# Substitutions in a nanobody against ribosomal protein uS10

The target is bacterial uS10, a protein of the small ribosomal subunit.

Target sequence: MSQKIRIKLKSYDHNLVDRTAEKIVKTVKPTGAVVSGPIPLPTHKKHFTVLKSPHVNKKAREQFELSSFKRLLDIFCATNANKTVDALMKLELPSGVEVEIKV

The starting binder is a nanobody of 121 residues: QVQLVESGGGLVQAGDSLRLSCAASGLTFSRSTMGWFRQAPGREREFVASITFTGSPIYGTDSVKGRFAISRDNAKNTMYLQMNSLKPEDTAVYYCAASTDLRLWKRADYWGQGTQVTVSS

Predicted starting complex, target first:
């Protein structure tokens, strides 16, 4: 029975999340695993407003937008996941990417 | 409801061995990463060892790696920590932990109540 490992990546830096996904793919493919993805998941956008309060009580506002980029990878291991798991556990991942590695 | 129950702790002398057990229920044991943390009085809880669903062990420090061995028995839903060549510095409460993430030191979802290990000089 095959084993599936699901990896979710999240970062505020879309270049970093894509490079991290590519690094994972390059690390696991030589172990004989089949990789599905990286699949972009919906971008979460957060808006916030900064009020400018001039001394004479006139209000002005500025709006800022913060985007969180997500990617999904599915890794399929045929009969023996040992090599793939070992490779993933040795991989150095950047601190700017939130990574979940679930079975 | 997930339960993790530790056993096997106690008072021993330096150089002795102990084997800790963690019996798990209420989770899919064969797909869970299992492991151990410890906390000595006045210190932060530290990662000791974990074992993935494939049976691959990870140890927190080189000192532990040379003396401790983690294993699992999926048929019994039980994880073990064999502790050899115990030192007074190993004195702590040892906690069983479980996670659905491969990296237990990043995310532990479930915790046991702990078992005391005391190593005298």
């Amino acid at each position: 029975m095959s084993q599936k490992i699901r990896i979710k990546l999240k970062s505020y830096d879309h270049n970093l999340v894509d490079r991290t996904a590519e690094k994972i793919v390059k690390t696991v493919k030589p172990t004989g695993a089949v990789v599905s993805g990286p699949i972009p998941l919906p971008t979460h956008k957060k808006h916030f407003t900064v009020l400018k309060s001039p001394h004479v009580n006139k209000k002005a506002r500025e709006q800022f937008e913060l985007s969180s980029f997500k990617r999904l990878l599915d890794i399929f291991c045929a009969t023996n996941a040992n090599k793939t798991v070992d490779a993933l556990m040795k991989l150095e991942l950047p601190s700017g990417v939130e990574v979940e590695i679930k079975v | 409801q997930v339960q993790l129950v530790e056993s096997g702790g106690g008072l021993v002398q330096a150089g002795d061995s102990l084997r800790l057990s963690c019996a798990a229920s209420g989770l899919t044991f064969s797909r869970s990463t299992m492991g151990w943390f410890r906390q000595a009085p006045g210190r932060e809880r530290e990662f000791v060892a974990s074992i993935t669903f494939t049976g691959s062990p990870i140890y927190g420090t080189d000192s532990v790696k040379g003396r401790f061995a983690i294993s699992r028995d999926n048929a019994k839903n039980t994880m073990y920590l064999q502790m050899n060549s115990l030192k007074p510095e190993d004195t702590a409460v040892y906690y069983c932990a479980a996670s659905t993430d491969l990296r237990l030191w990043k995310r532990a979802d479930y915790w046991g109540q702990g078992t005391q290990v005391t190593v005298s000089s």

The site spans a helix, including target A81, V85, D86 and M89, and a neighbouring strand that runs through V99 to K102 and leads into the terminal V103. The binder's CDR2 lies mainly against the helix, and its CDR3 follows the strand. Numbering is sequential along each chain, not by an antibody scheme. All structures and outcomes here are computed, and none is measured.

Each round starts from the best design so far and is compared with it. Substitutions are always in the binder.

## Round 1: T52L/L102Y

Binder T52 rests on target V85. Binder L102 touches target I101 and V103 and shares a backbone hydrogen bond with I101. The prediction for T52L/L102Y is that binding is sharply down. No reliable complex emerges, and the pair is dropped. Both replacements are larger, so crowding is plausible at either position.

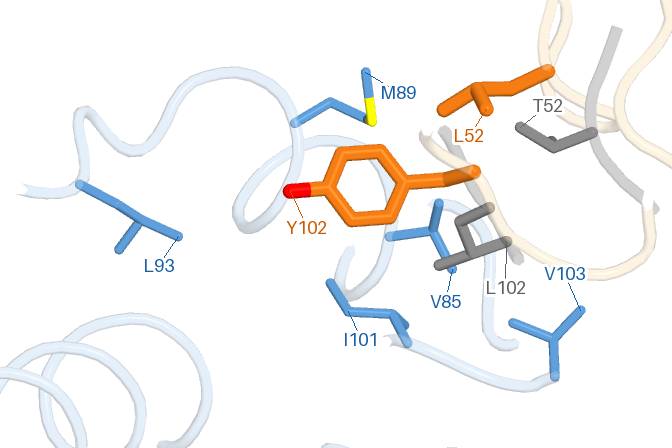
T52L/L102Y near target V85, I101 and V103, with old side chains in gray, new ones in orange and target residues in blue. Throughout, dashed lines are the polar contacts of just the one model drawn; only those that persist from model to model count as bonds in the text.

## Round 2: F53I/R103A

Binder F53 sits against target Q3, A81, V85 and V103. Binder R103 contacts target M89, V99 and I101 and hydrogen-bonds to the V99 backbone. Bearing F53I/R103A, the binder is predicted to bind much less strongly. Its placement is uncertain, and neither change is kept. Both shrink a side chain and may leave hydrophobic surface uncovered.

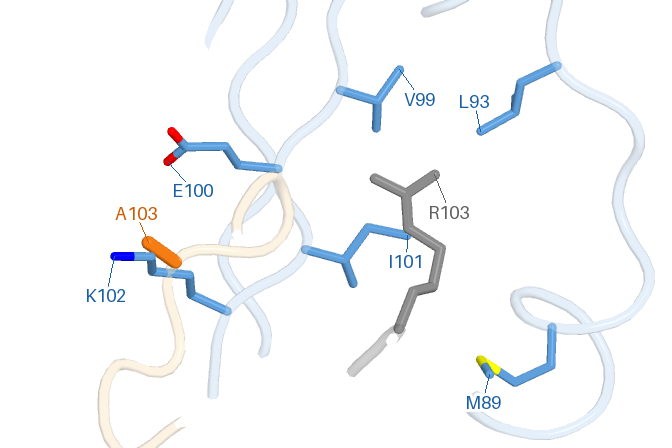
R103A, overlaid on the earlier pose, near target M89, V99 and I101.

## Round 3: F53R

This time only binder F53 changes, at the spot where its ring bridges the target's helix and terminal V103. F53R is predicted to weaken binding greatly. The model finds no convincing arrangement, so phenylalanine stays. A flexible, charged side chain probably suits this largely nonpolar patch poorly.

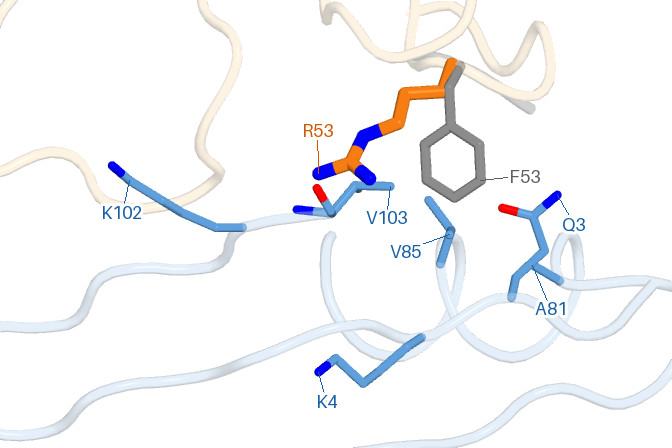
F53R, overlaid on the earlier pose, near target Q3, A81, V85 and V103.

## Round 4: T54L/R103W

Binder T54 lies against target A81, N82 and V85, while binder R103 reaches between helix and strand. In predicted binding, the T54L/R103W variant is severely impaired. It has no trustworthy pose and is set aside. Either bulky replacement could be hard to accommodate.

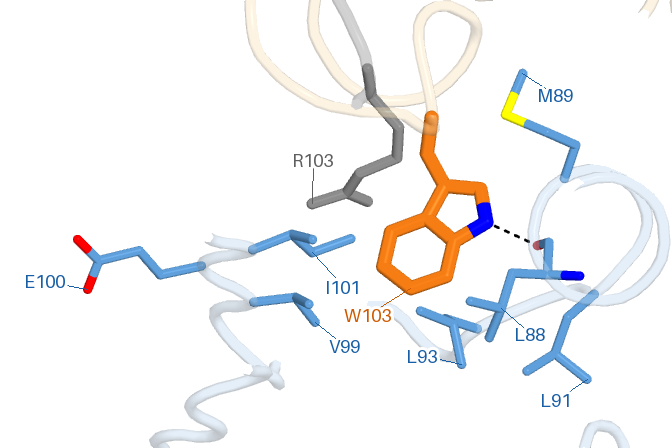
R103W near target L88, M89, V99 and I101.

## Round 5: T100Q

Binder T100 only grazes target I101, K102 and V103. As a result of T100Q, predicted affinity is neither gained nor lost to any clear degree. The glutamine reaches target K102, but that contact seems to add little. Threonine is retained.

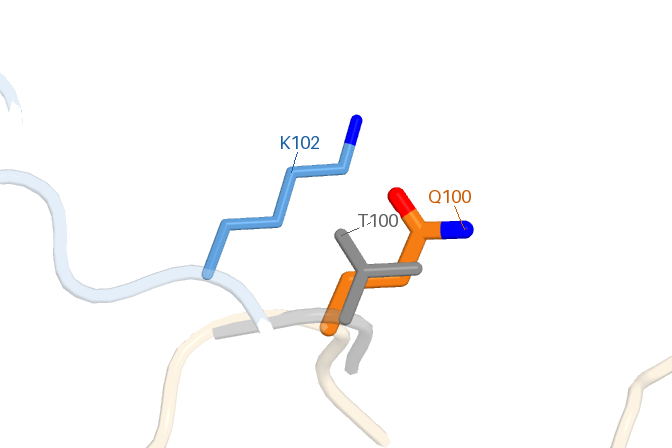
T100Q beside target K102.

## Round 6: I58E/D101F

Binder I58 touches target M89. Binder D101 contacts target I101 and hydrogen-bonds to its backbone. The computed call for I58E/D101F is that binding is about flat.

E58 still touches target M89, while F101 gives up the hydrogen bond and lies on target E100 and K102. Binder T52, L102 and R103 make new contacts with M89, but the latter two lose some of their hold on the target's final residues. Gains and losses may cancel, and the pair is not carried forward.

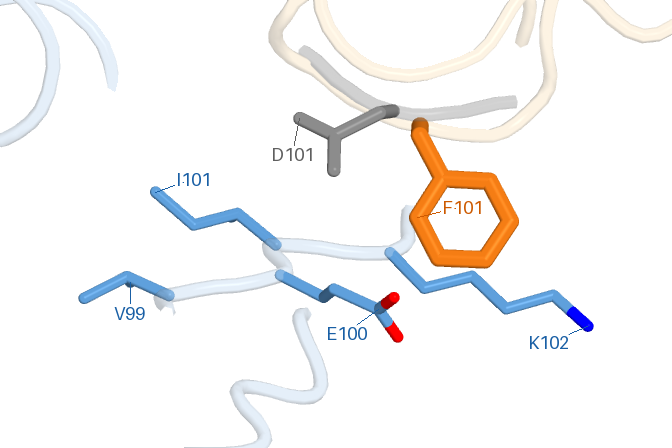
D101F near target E100, I101 and K102.

## Round 7: T54Q/L102R

Binder T54 sits on the target helix, and binder L102 lies against target I101 and V103. With T54Q/L102R, the binder is expected to hold the target far less strongly. No dependable pose results, and both changes are discarded. Placing a charge among nonpolar residues is a likely cost, though the longer residue at 54 may also matter.

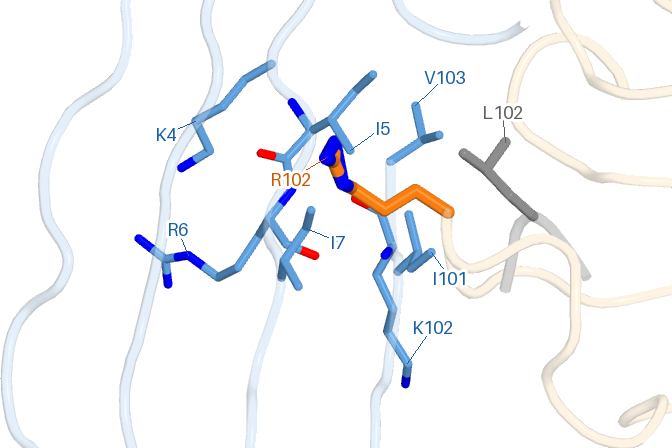
L102R, overlaid on the earlier pose, near target I101, K102 and V103.

## Round 8: F53Y/R103N

Binder F53 covers target A81 and V85, and binder R103 spans target M89, V99 and I101. In the calculations, F53Y/R103N weakens binding by a wide margin. The complex is poorly defined, and the pair is dropped. The added hydroxyl may not fit, or the short, polar asparagine may cover too little nonpolar surface.

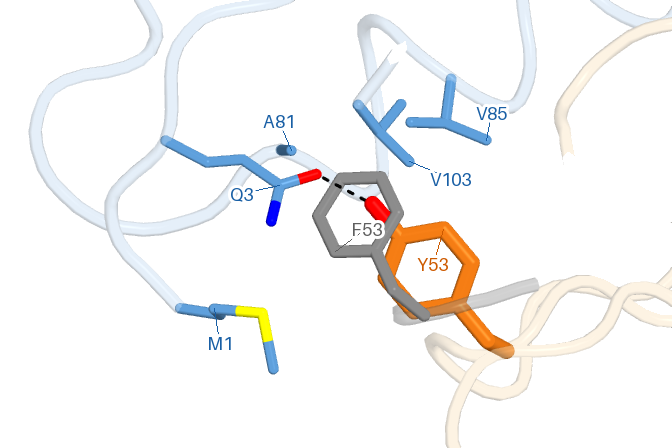
F53Y near target Q3, A81, V85 and V103.

## Round 9: T100Y

Binder T100 has only marginal contact with the target's last residues. Binding-wise, the T100Y variant is predicted to be improved, and it becomes the best design so far.

Y100 forms a backbone-to-backbone hydrogen bond with target V103, and binder R31 in CDR1 now touches V103 too. Since the new bond does not involve the ring, tyrosine probably acts indirectly, settling the loop so that its pairing with the target strand extends.

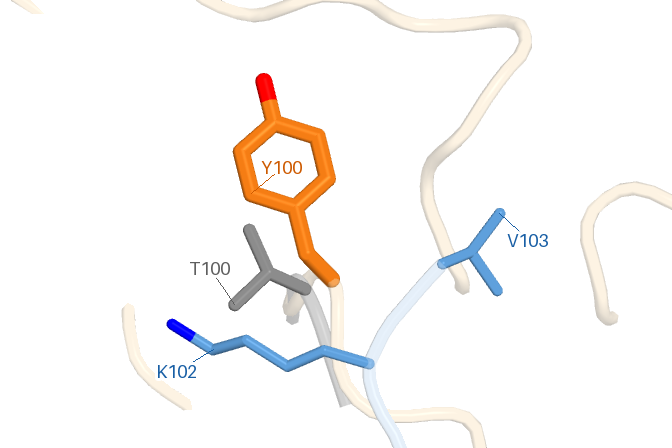
T100Y beside target K102 and V103.

## Round 10: T54H/L102E

Binder T54 contacts target A81, N82 and V85, and binder L102 now touches V85 as well as I101 and V103. As a result of T54H/L102E, much of the predicted affinity is lost. The binder cannot be placed with confidence, and the pair is dropped. A carboxylate in this nonpolar setting is probably costly, and histidine may crowd the helix.

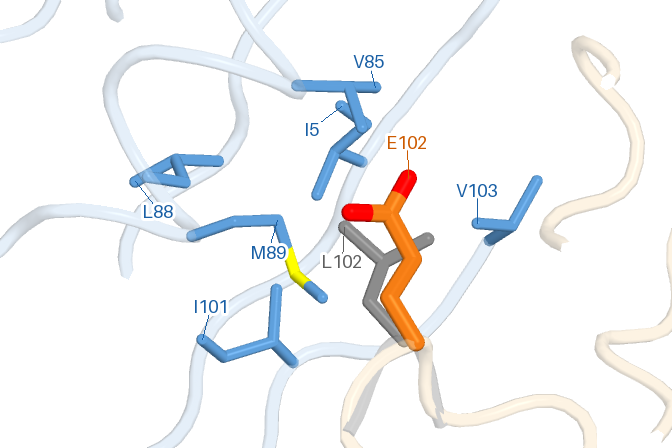
L102E, overlaid on the earlier pose, near target V85, I101 and V103.

## Round 11: Y100D

Binder Y100 pairs through its backbone with target V103. For Y100D, the prediction is that binding is down. The aspartate forms a salt bridge with target K102, and binder T54 gains a hydrogen bond to target N82, but the backbone bond to V103 disappears. The strand pairing appears to be worth more than these polar contacts, and tyrosine stays.

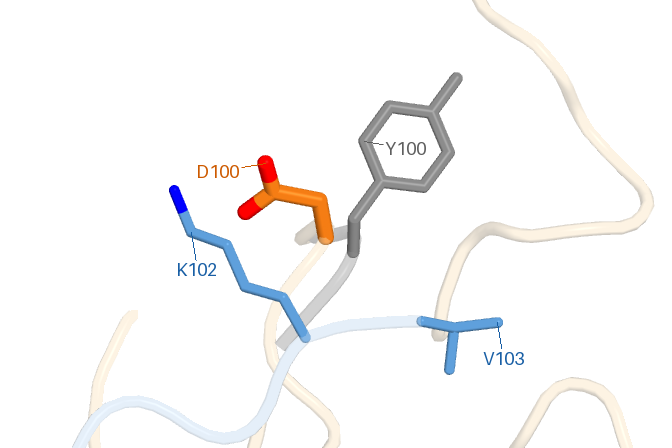
Y100D beside target K102 and V103.

## Round 12: I58K

Binder I58 leans on target M89. Bearing I58K, the binder is modelled as binding more strongly, and the substitution is kept. Lysine still touches M89. Binder T52 gains contact with that methionine as binder R103 loses it, and binder D101 meets target E100. No new salt bridge appears, and these small shifts do not clearly explain the gain.

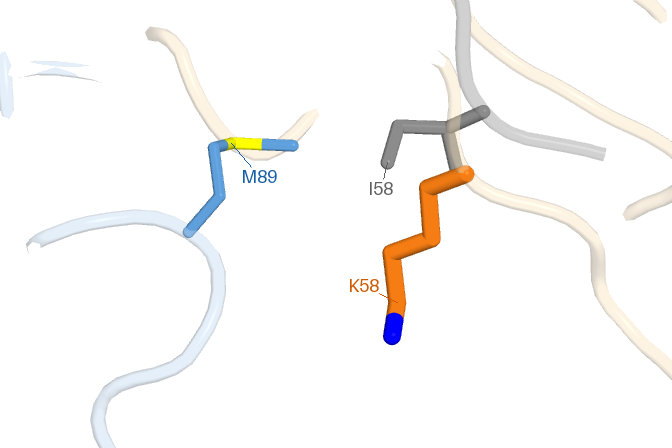
I58K beside target M89.

## Round 13: S56T/R103L

Binder S56 hydrogen-bonds to target D86. Binder R103 contacts target V99 and I101 and bonds to the V99 backbone. S56T/R103L is predicted to strengthen binding, and both changes carry forward.

T56 preserves the bond to D86 and adds contact with target M89. L103 stays on V99 and I101 without the hydrogen bond, and binder D101 picks up target K102. Better nonpolar packing is a plausible reason, though the two contributions cannot be separated.

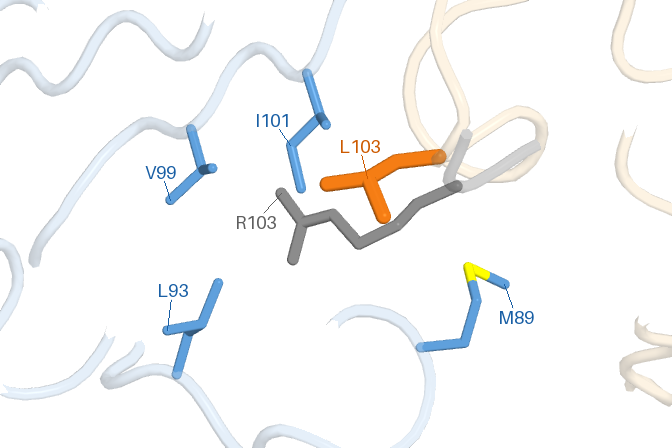
R103L near target M89, V99 and I101.

## Round 14: K58N/L103Y

Binder K58 touches target M89, and binder L103 sits on target V99 and I101. In modelled binding, the K58N/L103Y variant is impaired, and it is not kept.

N58 still contacts M89. Y103 hydrogen-bonds to the backbone of target L88 and touches M89 and I101 but leaves V99, while binder D101 loses target K102. A poorer fit along the strand could be responsible, as could removing the lysine that helped earlier.

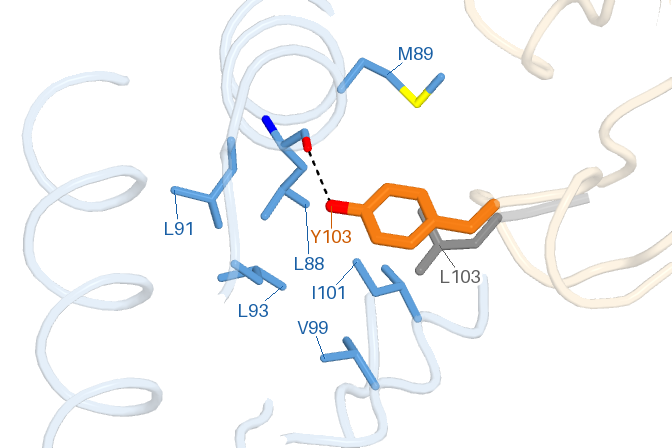
L103Y near target L88, M89, V99 and I101.

## Round 15: T56Y/R107Y

Binder T56 bonds to target D86 and touches M89. Binder R107 forms a salt bridge with target E100 but also lies near the like-charged K102. Through T56Y/R107Y, predicted affinity is gained, and both tyrosines are kept.

Y56 trades the hydrogen bond for packing across target D86, M89 and K90. Y107 lies on target V99 and E100 and bonds to the V99 backbone. Binder L102 gains contact with M89, while binder K58 loses it. Broader packing and relief of charge repulsion may outweigh the lost polar links, but neither tyrosine is tested alone.

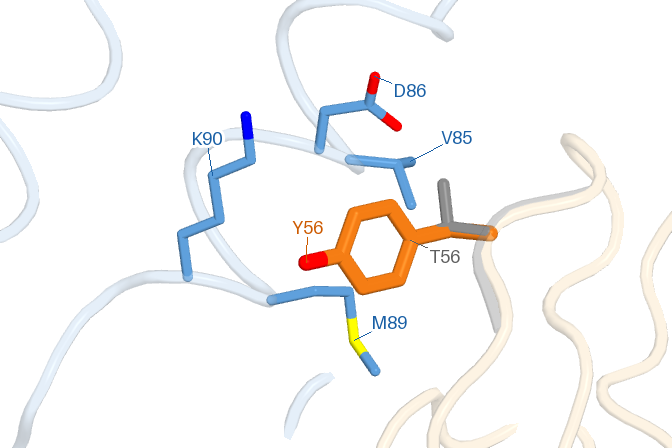
T56Y near target D86, M89 and K90.

## Round 16: T52L/L102R

Binder T52 now touches target V85 and M89, and binder L102 contacts both of these plus I101 and V103. The call for T52L/L102R is a steep fall in predicted binding. No credible pose is found, and the pair is dropped. Crowding at 52 or a buried charge at 102 could explain it.

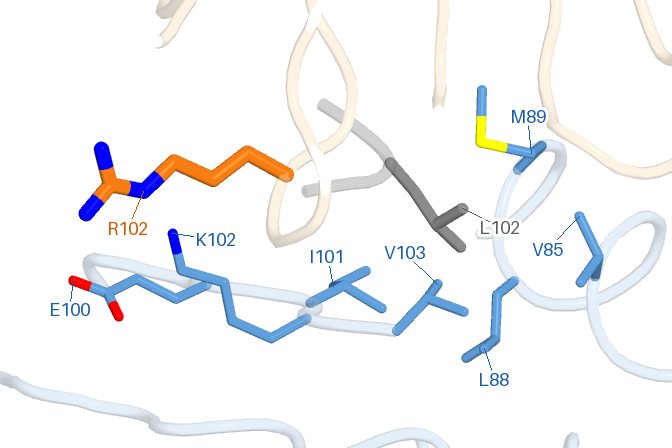
L102R, overlaid on the earlier pose, near target V85, M89, I101 and V103.

## The final design

The overall best is the design from round 15: QVQLVESGGGLVQAGDSLRLSCAASGLTFSRSTMGWFRQAPGREREFVASITFTGYPKYGTDSVKGRFAISRDNAKNTMYLQMNSLKPEDTAVYYCAASYDLLLWKYADYWGQGTQVTVSS

It differs from the start by S56Y/I58K/T100Y/R103L/R107Y. Its predicted binding is far better, and its interface is modelled with confidence.

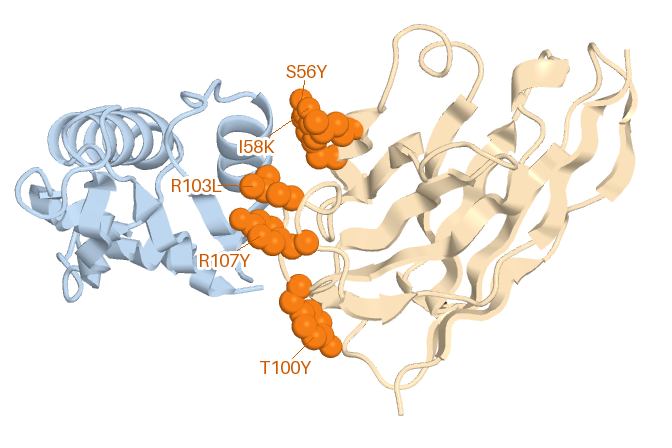
The final complex, with the target in pale blue, the binder in pale orange and side chains that differ from the start as orange spheres.

## What this target wants from a binder

The predictions favor nonpolar coverage of target A81, V85, M89, V99, I101 and V103, together with hydrogen bonds to the backbone of the target's terminal segment.

On the helix side, they favor keeping binder F53, flanked by the small T52 and T54, with W105 on target M89 and a tyrosine at 56 spreading over target D86, M89 and K90. Lysine is favored at binder 58 for unclear reasons, and it makes no direct contact in the final model.

Along the strand, the favored binder residues are Y100, D101, L102 and Y107, all hydrogen-bonded to the target backbone, with a medium-sized hydrophobic leucine at 103. Binder R31 adds a bond to the backbone of target V103.

The predictions argue against arginine at binder 53 and against trading the backbone pairing at 100 for a salt bridge. Every variant that enlarges T52 or T54, or replaces F53 or L102, is predicted to bind far worse. Only F53R is tested alone, so the other warnings apply to pairs of substitutions and do not convict any single one.